A surface that mixes positive charges with exposed hydrocarbon poses a double problem: a binder must cover the nonpolar patches while leaving the charged groups with partners or with water. The site on this target, a DUF504 domain-containing protein from Thermoprotei, is such a surface, and the binder is an 89-residue helical minibinder. All structures and binding outcomes here are computational estimates, and none has been measured.

Target sequence: MRKGEIWNLINRIIWSDDKQSYFVIIVDRLEQSRERLISGNEIRKVHSNGLIELIDGGLIPIHRVIEIRYKDKILFTRKKSL

Starting binder: MTEEEFEEALREVLSSGSAEEVEAKLRLIRFLREKYRGILENKRQHLEVIAREARNYEEFMEEVIWLLADDEEDFEEIKEEIEEYAKEN

The two are predicted to dock like this:
């Protein structure tokens, strides 16, 4: 299941010694780009119910995740080339 | 939490658009709660975030469908069900 894969990847970020090398891209319709980039350092935890909690207390539903990167490597994406 | 308490809490966070838009979002949630019994009760915080941030009914609907769906195929199936509901209601 895609949400399970994302959940596992975010947990990998949380327990990584190299959090700053991870990036999570989410849908954010308030941004002009319609995307928001979240560094692994910004993530406090991911709840079992599928909410990502940021260090500032923000909550992001996991279904909003469109891509996860480690440095330049794509670990997960639902983006499609046209 | 009772269904009435759930809907009242959700109504309080539904701040975008007109009263007609609020009622349309509530009708959609009632339909989906009946069809997917219990699933959305476990997703109240998700719904509150979605309701607070969605700018219109179409954004609200899309996010609610993604909340229920496991993948793109699921998404399209649920979307079709909602479109059929809308034709009749």

The binder's third helix lies against the target's N49, G50, L51 and P61, while its fourth meets the target's K3, R29 and H63. Both reach the target's R64, and the fifth helix reaches the target's R2. This starting sequence is the first working design, the one each trial modifies and is compared with.

The first trial, E59Q/E63Y/L68I, ranks far lower, and no reliable binding pose emerges. In the fourth helix, E63 had hydrogen-bonded to the target's H63 and formed a salt bridge with its R64, whereas E59 rested against the target's R29 and L68 only grazed its K3. Tyrosine cannot supply that salt bridge, a plausible cause, though three simultaneous substitutions leave the blame uncertain.

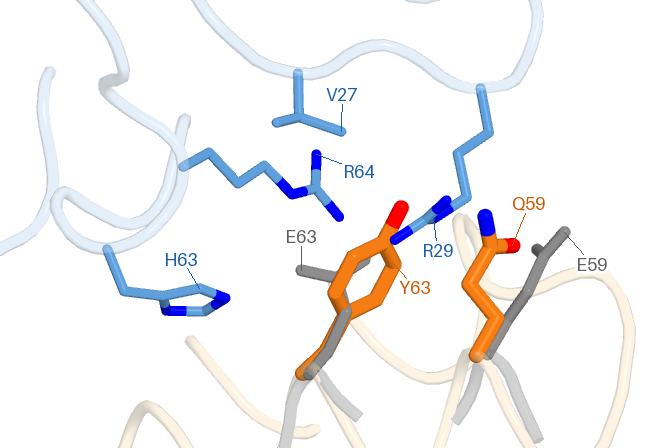
E63Y and E59Q laid onto the earlier pose near target V27, R29, H63 and R64, with old side chains gray, new ones orange and target residues blue. These views use one predicted model apiece and draw its polar contacts as dashes; the discussion ignores those that don't recur across predictions.

E53Y/E62L/E72P is strongly disfavored by the calculation. The three glutamates had paired with the target's R64, R29 and R2, respectively. None of the replacements is charged, and proline may also disturb the fifth helix. The model cannot place this variant with confidence.

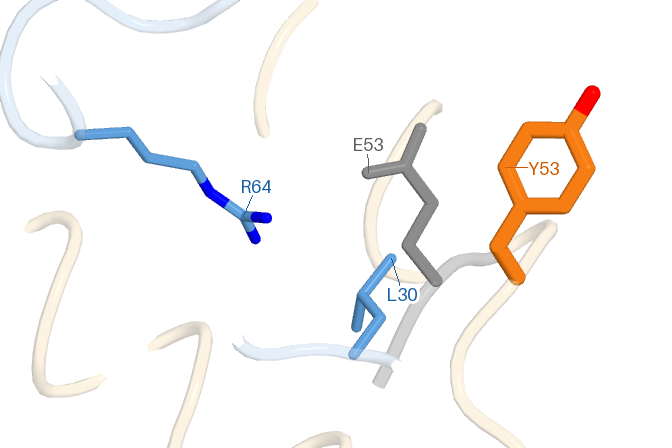
E53Y beside target L30 and R64.

E53T/E63R/L67Y is expected to be a much weaker binder, again with no dependable pose. It removes both acids paired with the target's R64 and puts a potentially repulsive positive charge in place of one. It also enlarges L67, which lay against the target's H63 and hydrogen-bonded through its backbone to the target's K3.

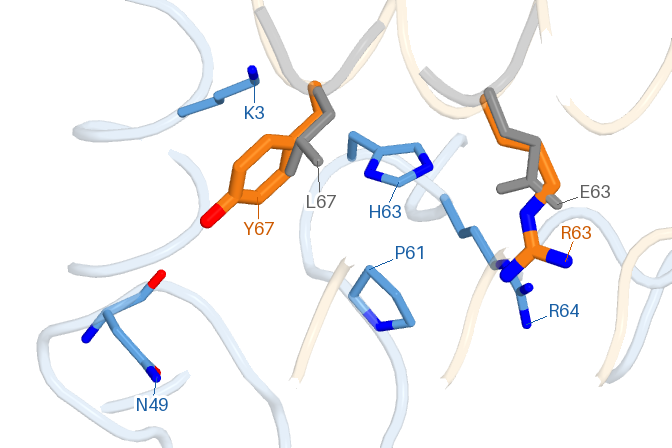
L67Y and E63R laid onto the earlier pose, with target K3, N49, P61, H63 and R64.

With Q45R/E53Q/E59N, the design is far less likely to bind, by the model, and its position is unresolved. Q45, which touched the target's L51, becomes a cation facing an already basic protein. Glutamine at 53 keeps glutamate's shape but lacks its charge for the target's R64, and asparagine at 59 removes an acid near the target's R29. The overall shift toward positive charge may be the trouble.

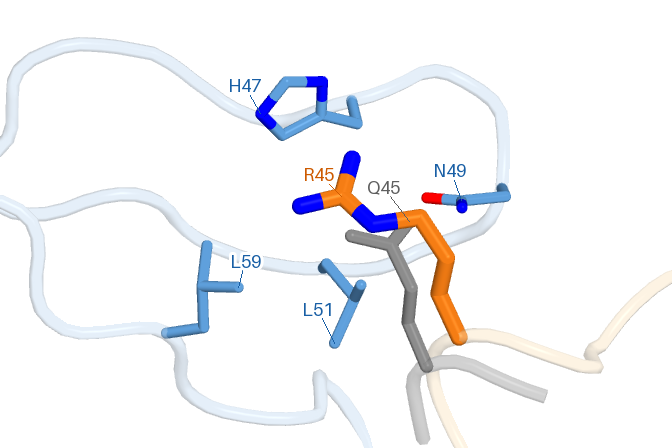
Q45R among target H47, N49, L51 and L59.

E62D/L67Y/E72D also ranks far lower, without a trustworthy pose. Charge is conserved this time, but the acids that reached the target's R29 and R2 are each a carbon shorter. Lost reach could matter, as could the bulk of tyrosine beside the target's H63.

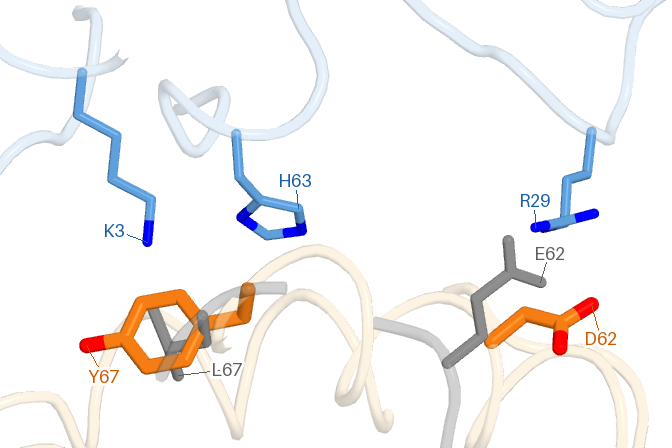
L67Y and E62D near target K3, R29 and H63.

V49A/E59R/E63V is expected to reduce affinity sharply, and the model finds no convincing placement. Alanine offers less surface than V49 did to the target's P61, arginine at 59 brings like charge toward the target's R29, and valine at 63 can make neither of glutamate's polar bonds.

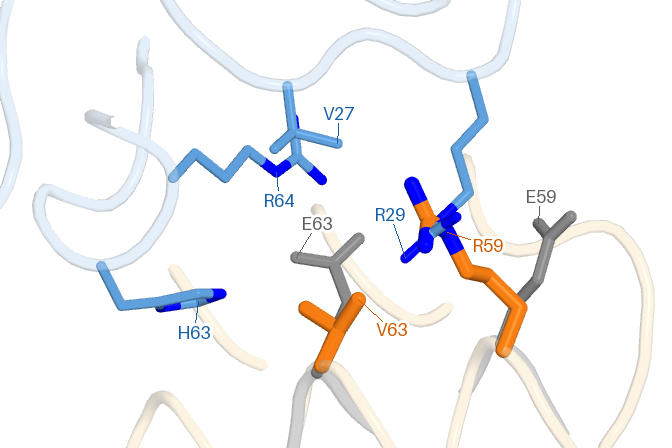
E63V and E59R laid onto the earlier pose by target V27, R29, H63 and R64.

The calculation heavily disfavors V49Q/E59M/E62Y and gives it no settled pose. A polar amide replaces the valine on the target's P61, and two acids beside the target's R29 disappear, including its salt-bridge partner E62. Either mismatch might be responsible.

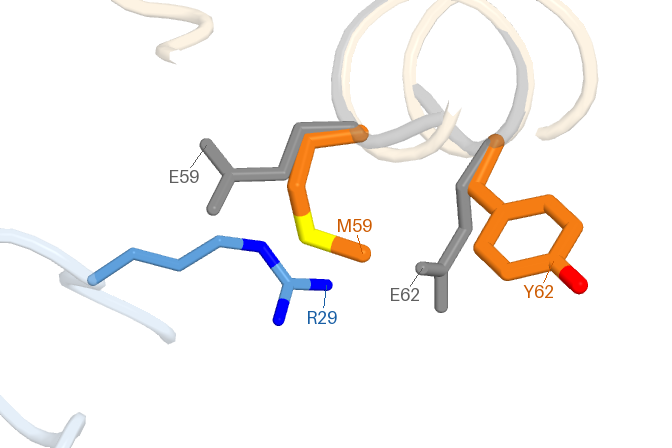
E59M and E62Y laid onto the earlier pose next to target R29.

E59A alone ranks about the same as the working design and is not kept. Alanine gives up the contact with the target's R29. Elsewhere, Q45 gains a hydrogen bond to the target's N49, E53 touches the target's L30, and the binder's R55 no longer sits close to the target's R34. E59 thus looks dispensable here, which casts suspicion on the substitutions that accompanied changes at 59 earlier.

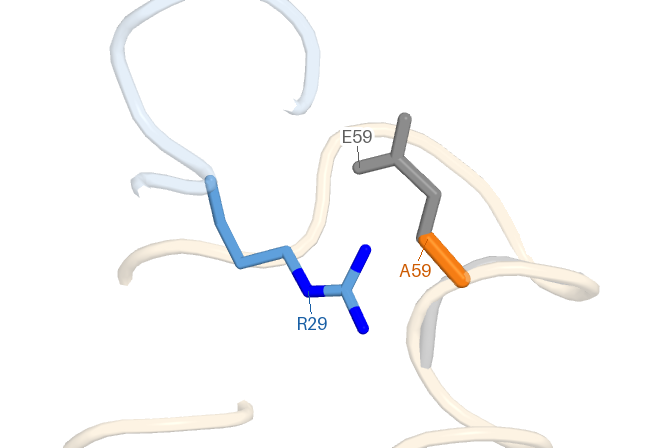
E59A beside target R29.

V13I/L67M/E72D is favored by the calculation and becomes the working design. Position 13, in the first helix, has no steady target contact before or after. M67 keeps the backbone hydrogen bond to the target's K3 but loses leucine's contact with its H63, and D72 only brushes the target's R2 and K80 where glutamate made a salt bridge to R2. These contacts do not explain the gain, and no one substitution can be credited.

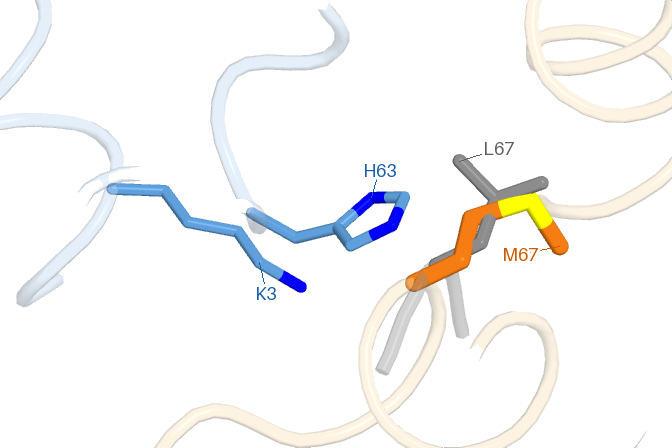
L67M with target K3 and H63.

E59N/A69W/D71E is expected to be a weaker binder. In the loop after the fourth helix, A69 had a backbone hydrogen bond to the target's K3; W69 instead bonds to and lies against the target's R2. E71, replacing an aspartate that scarcely reached that arginine, forms a salt bridge with the target's K3, while N59 loses touch with its R29. The pose shifts, bringing the binder's K43 near the target's K3 and breaking a salt bridge between E63 and the target's R29. The new contacts apparently fail to repay the rearrangement.

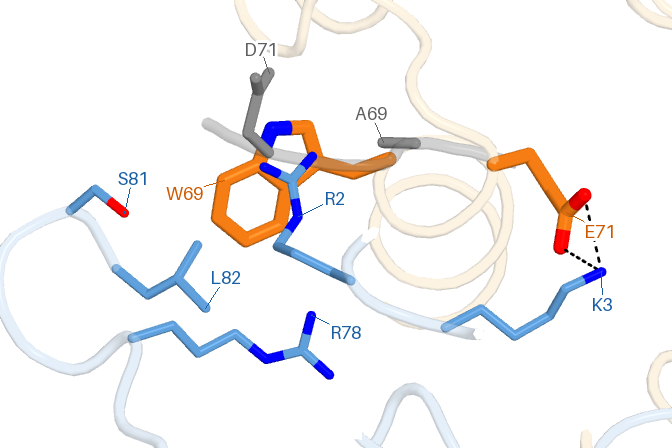
A69W and D71E with target R2, K3, R78, S81 and L82.

W66E leaves the predicted affinity essentially unchanged and is set aside. Like tryptophan, glutamate at this fourth-helix position contacts the target's H63 and bonds through its backbone to the target's K3. It adds a salt bridge to the target's R78, which may merely offset the loss of the large ring.

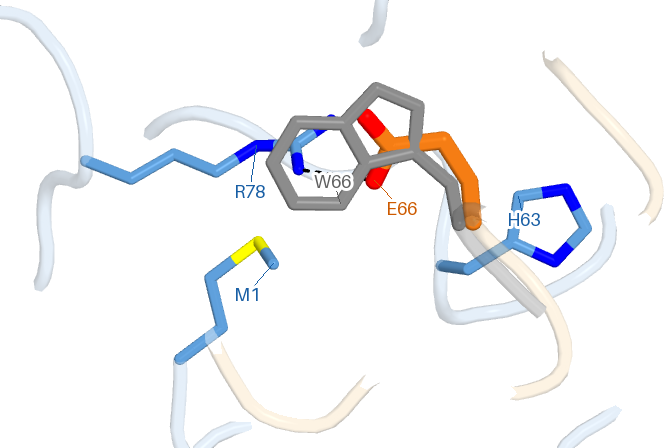
W66E with target M1, H63 and R78.

Q45E is expected to enhance affinity and is carried forward. Glutamine had hydrogen-bonded to the target's N49 and touched its L51; glutamate drops that bond and lies against the target's L51 and L59. The binder's V49 gains contact with both leucines, although K43 and H46 lose backbone-directed hydrogen bonds to the target. This single substitution earns the credit. As it makes no salt bridge, better seating of the third helix or general attraction to the basic target may be the reason.

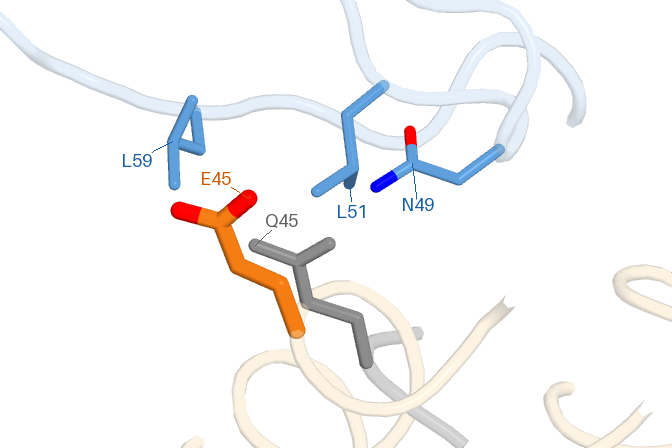
Q45E with target N49, L51 and L59.

W66E, tried on this new working design, ranks lower. Here tryptophan had touched the target's M1 as well as its H63. Glutamate loses the methionine contact and pairs with the target's R2 instead of R78. The binder's D72 also gains a salt bridge to R2, but hydrogen bonds from D70 to the target's K3 and from D72 to its M1 vanish. A substitution's effect evidently depends on its surroundings.

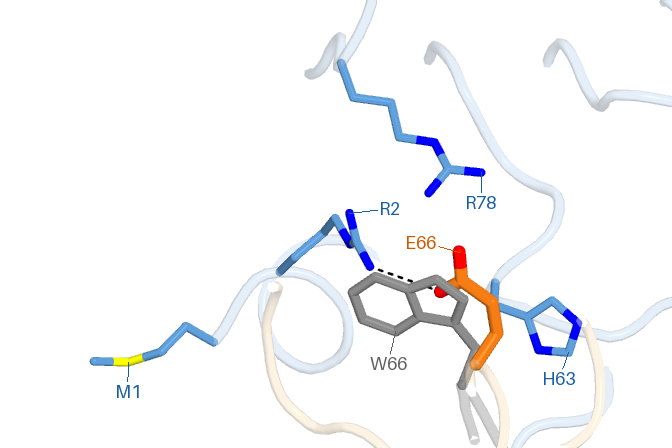
W66E with target M1, R2, H63 and R78.

E53T/E59D/M67Q is much less likely to bind, by the model, and yields no credible pose. Threonine removes a salt bridge to the target's R64, aspartate shortens an acid that now pairs with its R29, and glutamine makes position 67 polar. Losing E53 is a recurring suspect, though it is never tested alone.

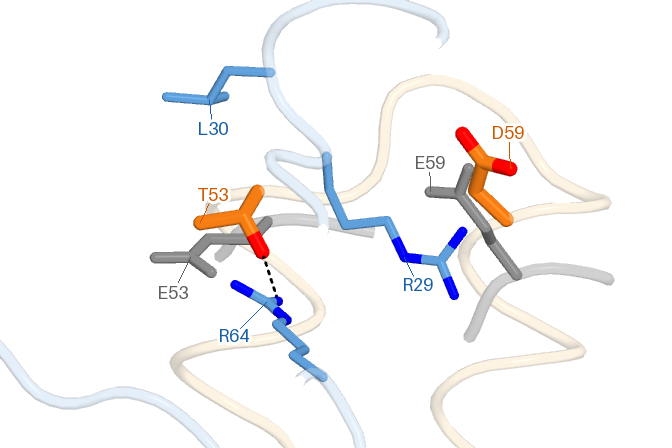
E53T and E59D near target R29, L30 and R64.

H46V/W66E/K79L ranks higher and becomes the working design. Valine keeps histidine's contacts with the target's L51 and P61, while giving up those with its G50 and the backbone of its N49. The binder's K43 and E45 now hydrogen-bond to N49 instead. E66 exchanges contact with the target's M1 for a salt bridge to its R78, and position 79 in the fifth helix remains off the interface. A compact nonpolar residue plausibly suits the leucine and proline patch, and W66E alone never helped, but the gain belongs to the combination.

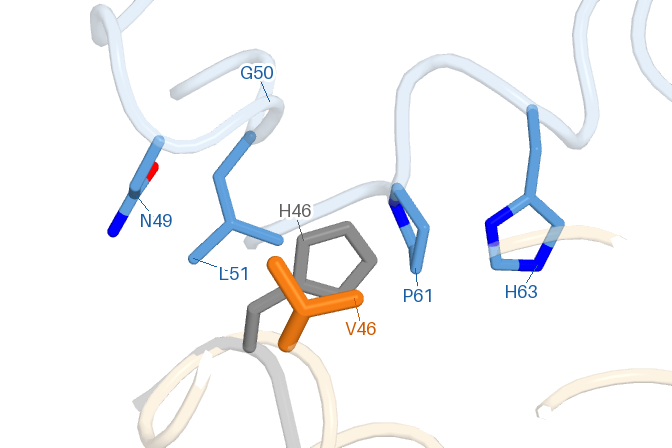
H46V with target N49, G50, L51, P61 and H63.

M67F is strongly disfavored by the calculation. Phenylalanine reaches the target's H63, but the backbone hydrogen bond to its K3 is lost. E66 also comes away from the target's H63, and D72 loses salt bridges to the target's R2 and R78. The rigid ring probably displaces this end of the binder, a reading consistent with both trials containing L67Y.

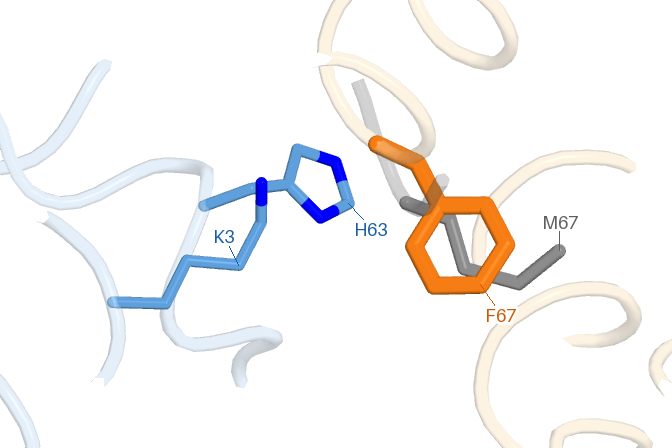
M67F with target K3 and H63.

E45D/V46A/E66A is expected to be a far weaker binder. D45 still hydrogen-bonds to the target's N49 but leaves its L51, and A46 hardly reaches the target's L51 and P61. A66 retains the contacts with the target's K3 and H63, yet neither it nor D72 pairs with the target's R78. K43 loses its hydrogen bond too. Trimming these side chains seems to cost both nonpolar coverage and charge pairing, in unknown proportions.

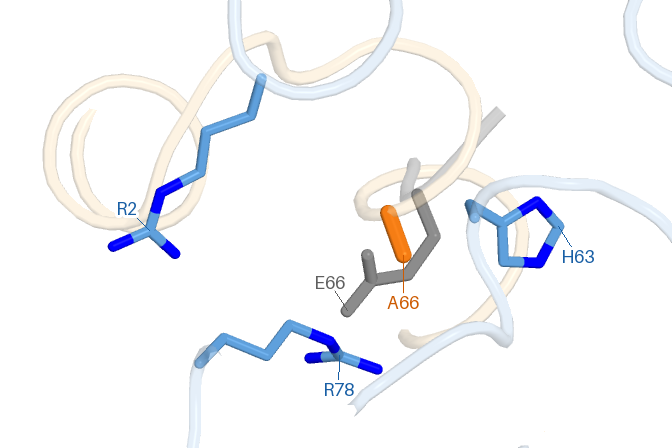
E66A with target R2, H63 and R78.

The best design overall therefore carries V13I/Q45E/H46V/W66E/L67M/E72D/K79L. It ranks far higher than the start, and its interface is predicted with confidence.

Final binder: MTEEEFEEALREILSSGSAEEVEAKLRLIRFLREKYRGILENKREVLEVIAREARNYEEFMEEVIEMLADDDEDFEEILEEIEEYAKEN

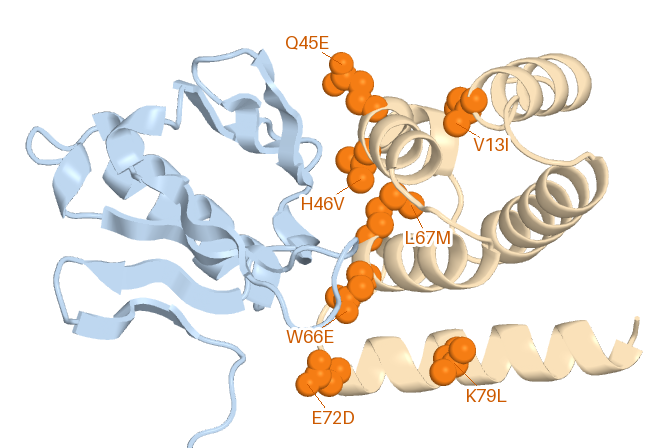
The final complex, with the target pale blue, the binder pale orange and side chains that differ from the start as orange spheres.

The predictions favor a binder that covers this target's nonpolar patch with its third helix and meets the surrounding arginines with acids. Valines at 46 and 49 cover the target's L51, L59 and P61, and I50 rests on its H63. Glutamate is preferred to glutamine at 45, where it touches the target's L51 and joins K43 in bonding to its N49. Among the acids, E53 and E63 pair with the target's R64, E62 with its R29, E66 with its R78, and D72 with both its R2 and R78. The evidence for these acids comes mostly from combined substitutions, and E66 is favored only in company with other changes.

Position 67 suits a flexible nonpolar side chain such as methionine, with the backbone there and at 66 and 69 free to bond to the target's K3. The predictions argue most directly against an aromatic ring at 67. More tentatively, they discourage removing the acids at 53, 62 and 63, adding positive charge to the binding face, enlarging the loop residues at 69 and 71, and shortening the side chains that cover the nonpolar patch.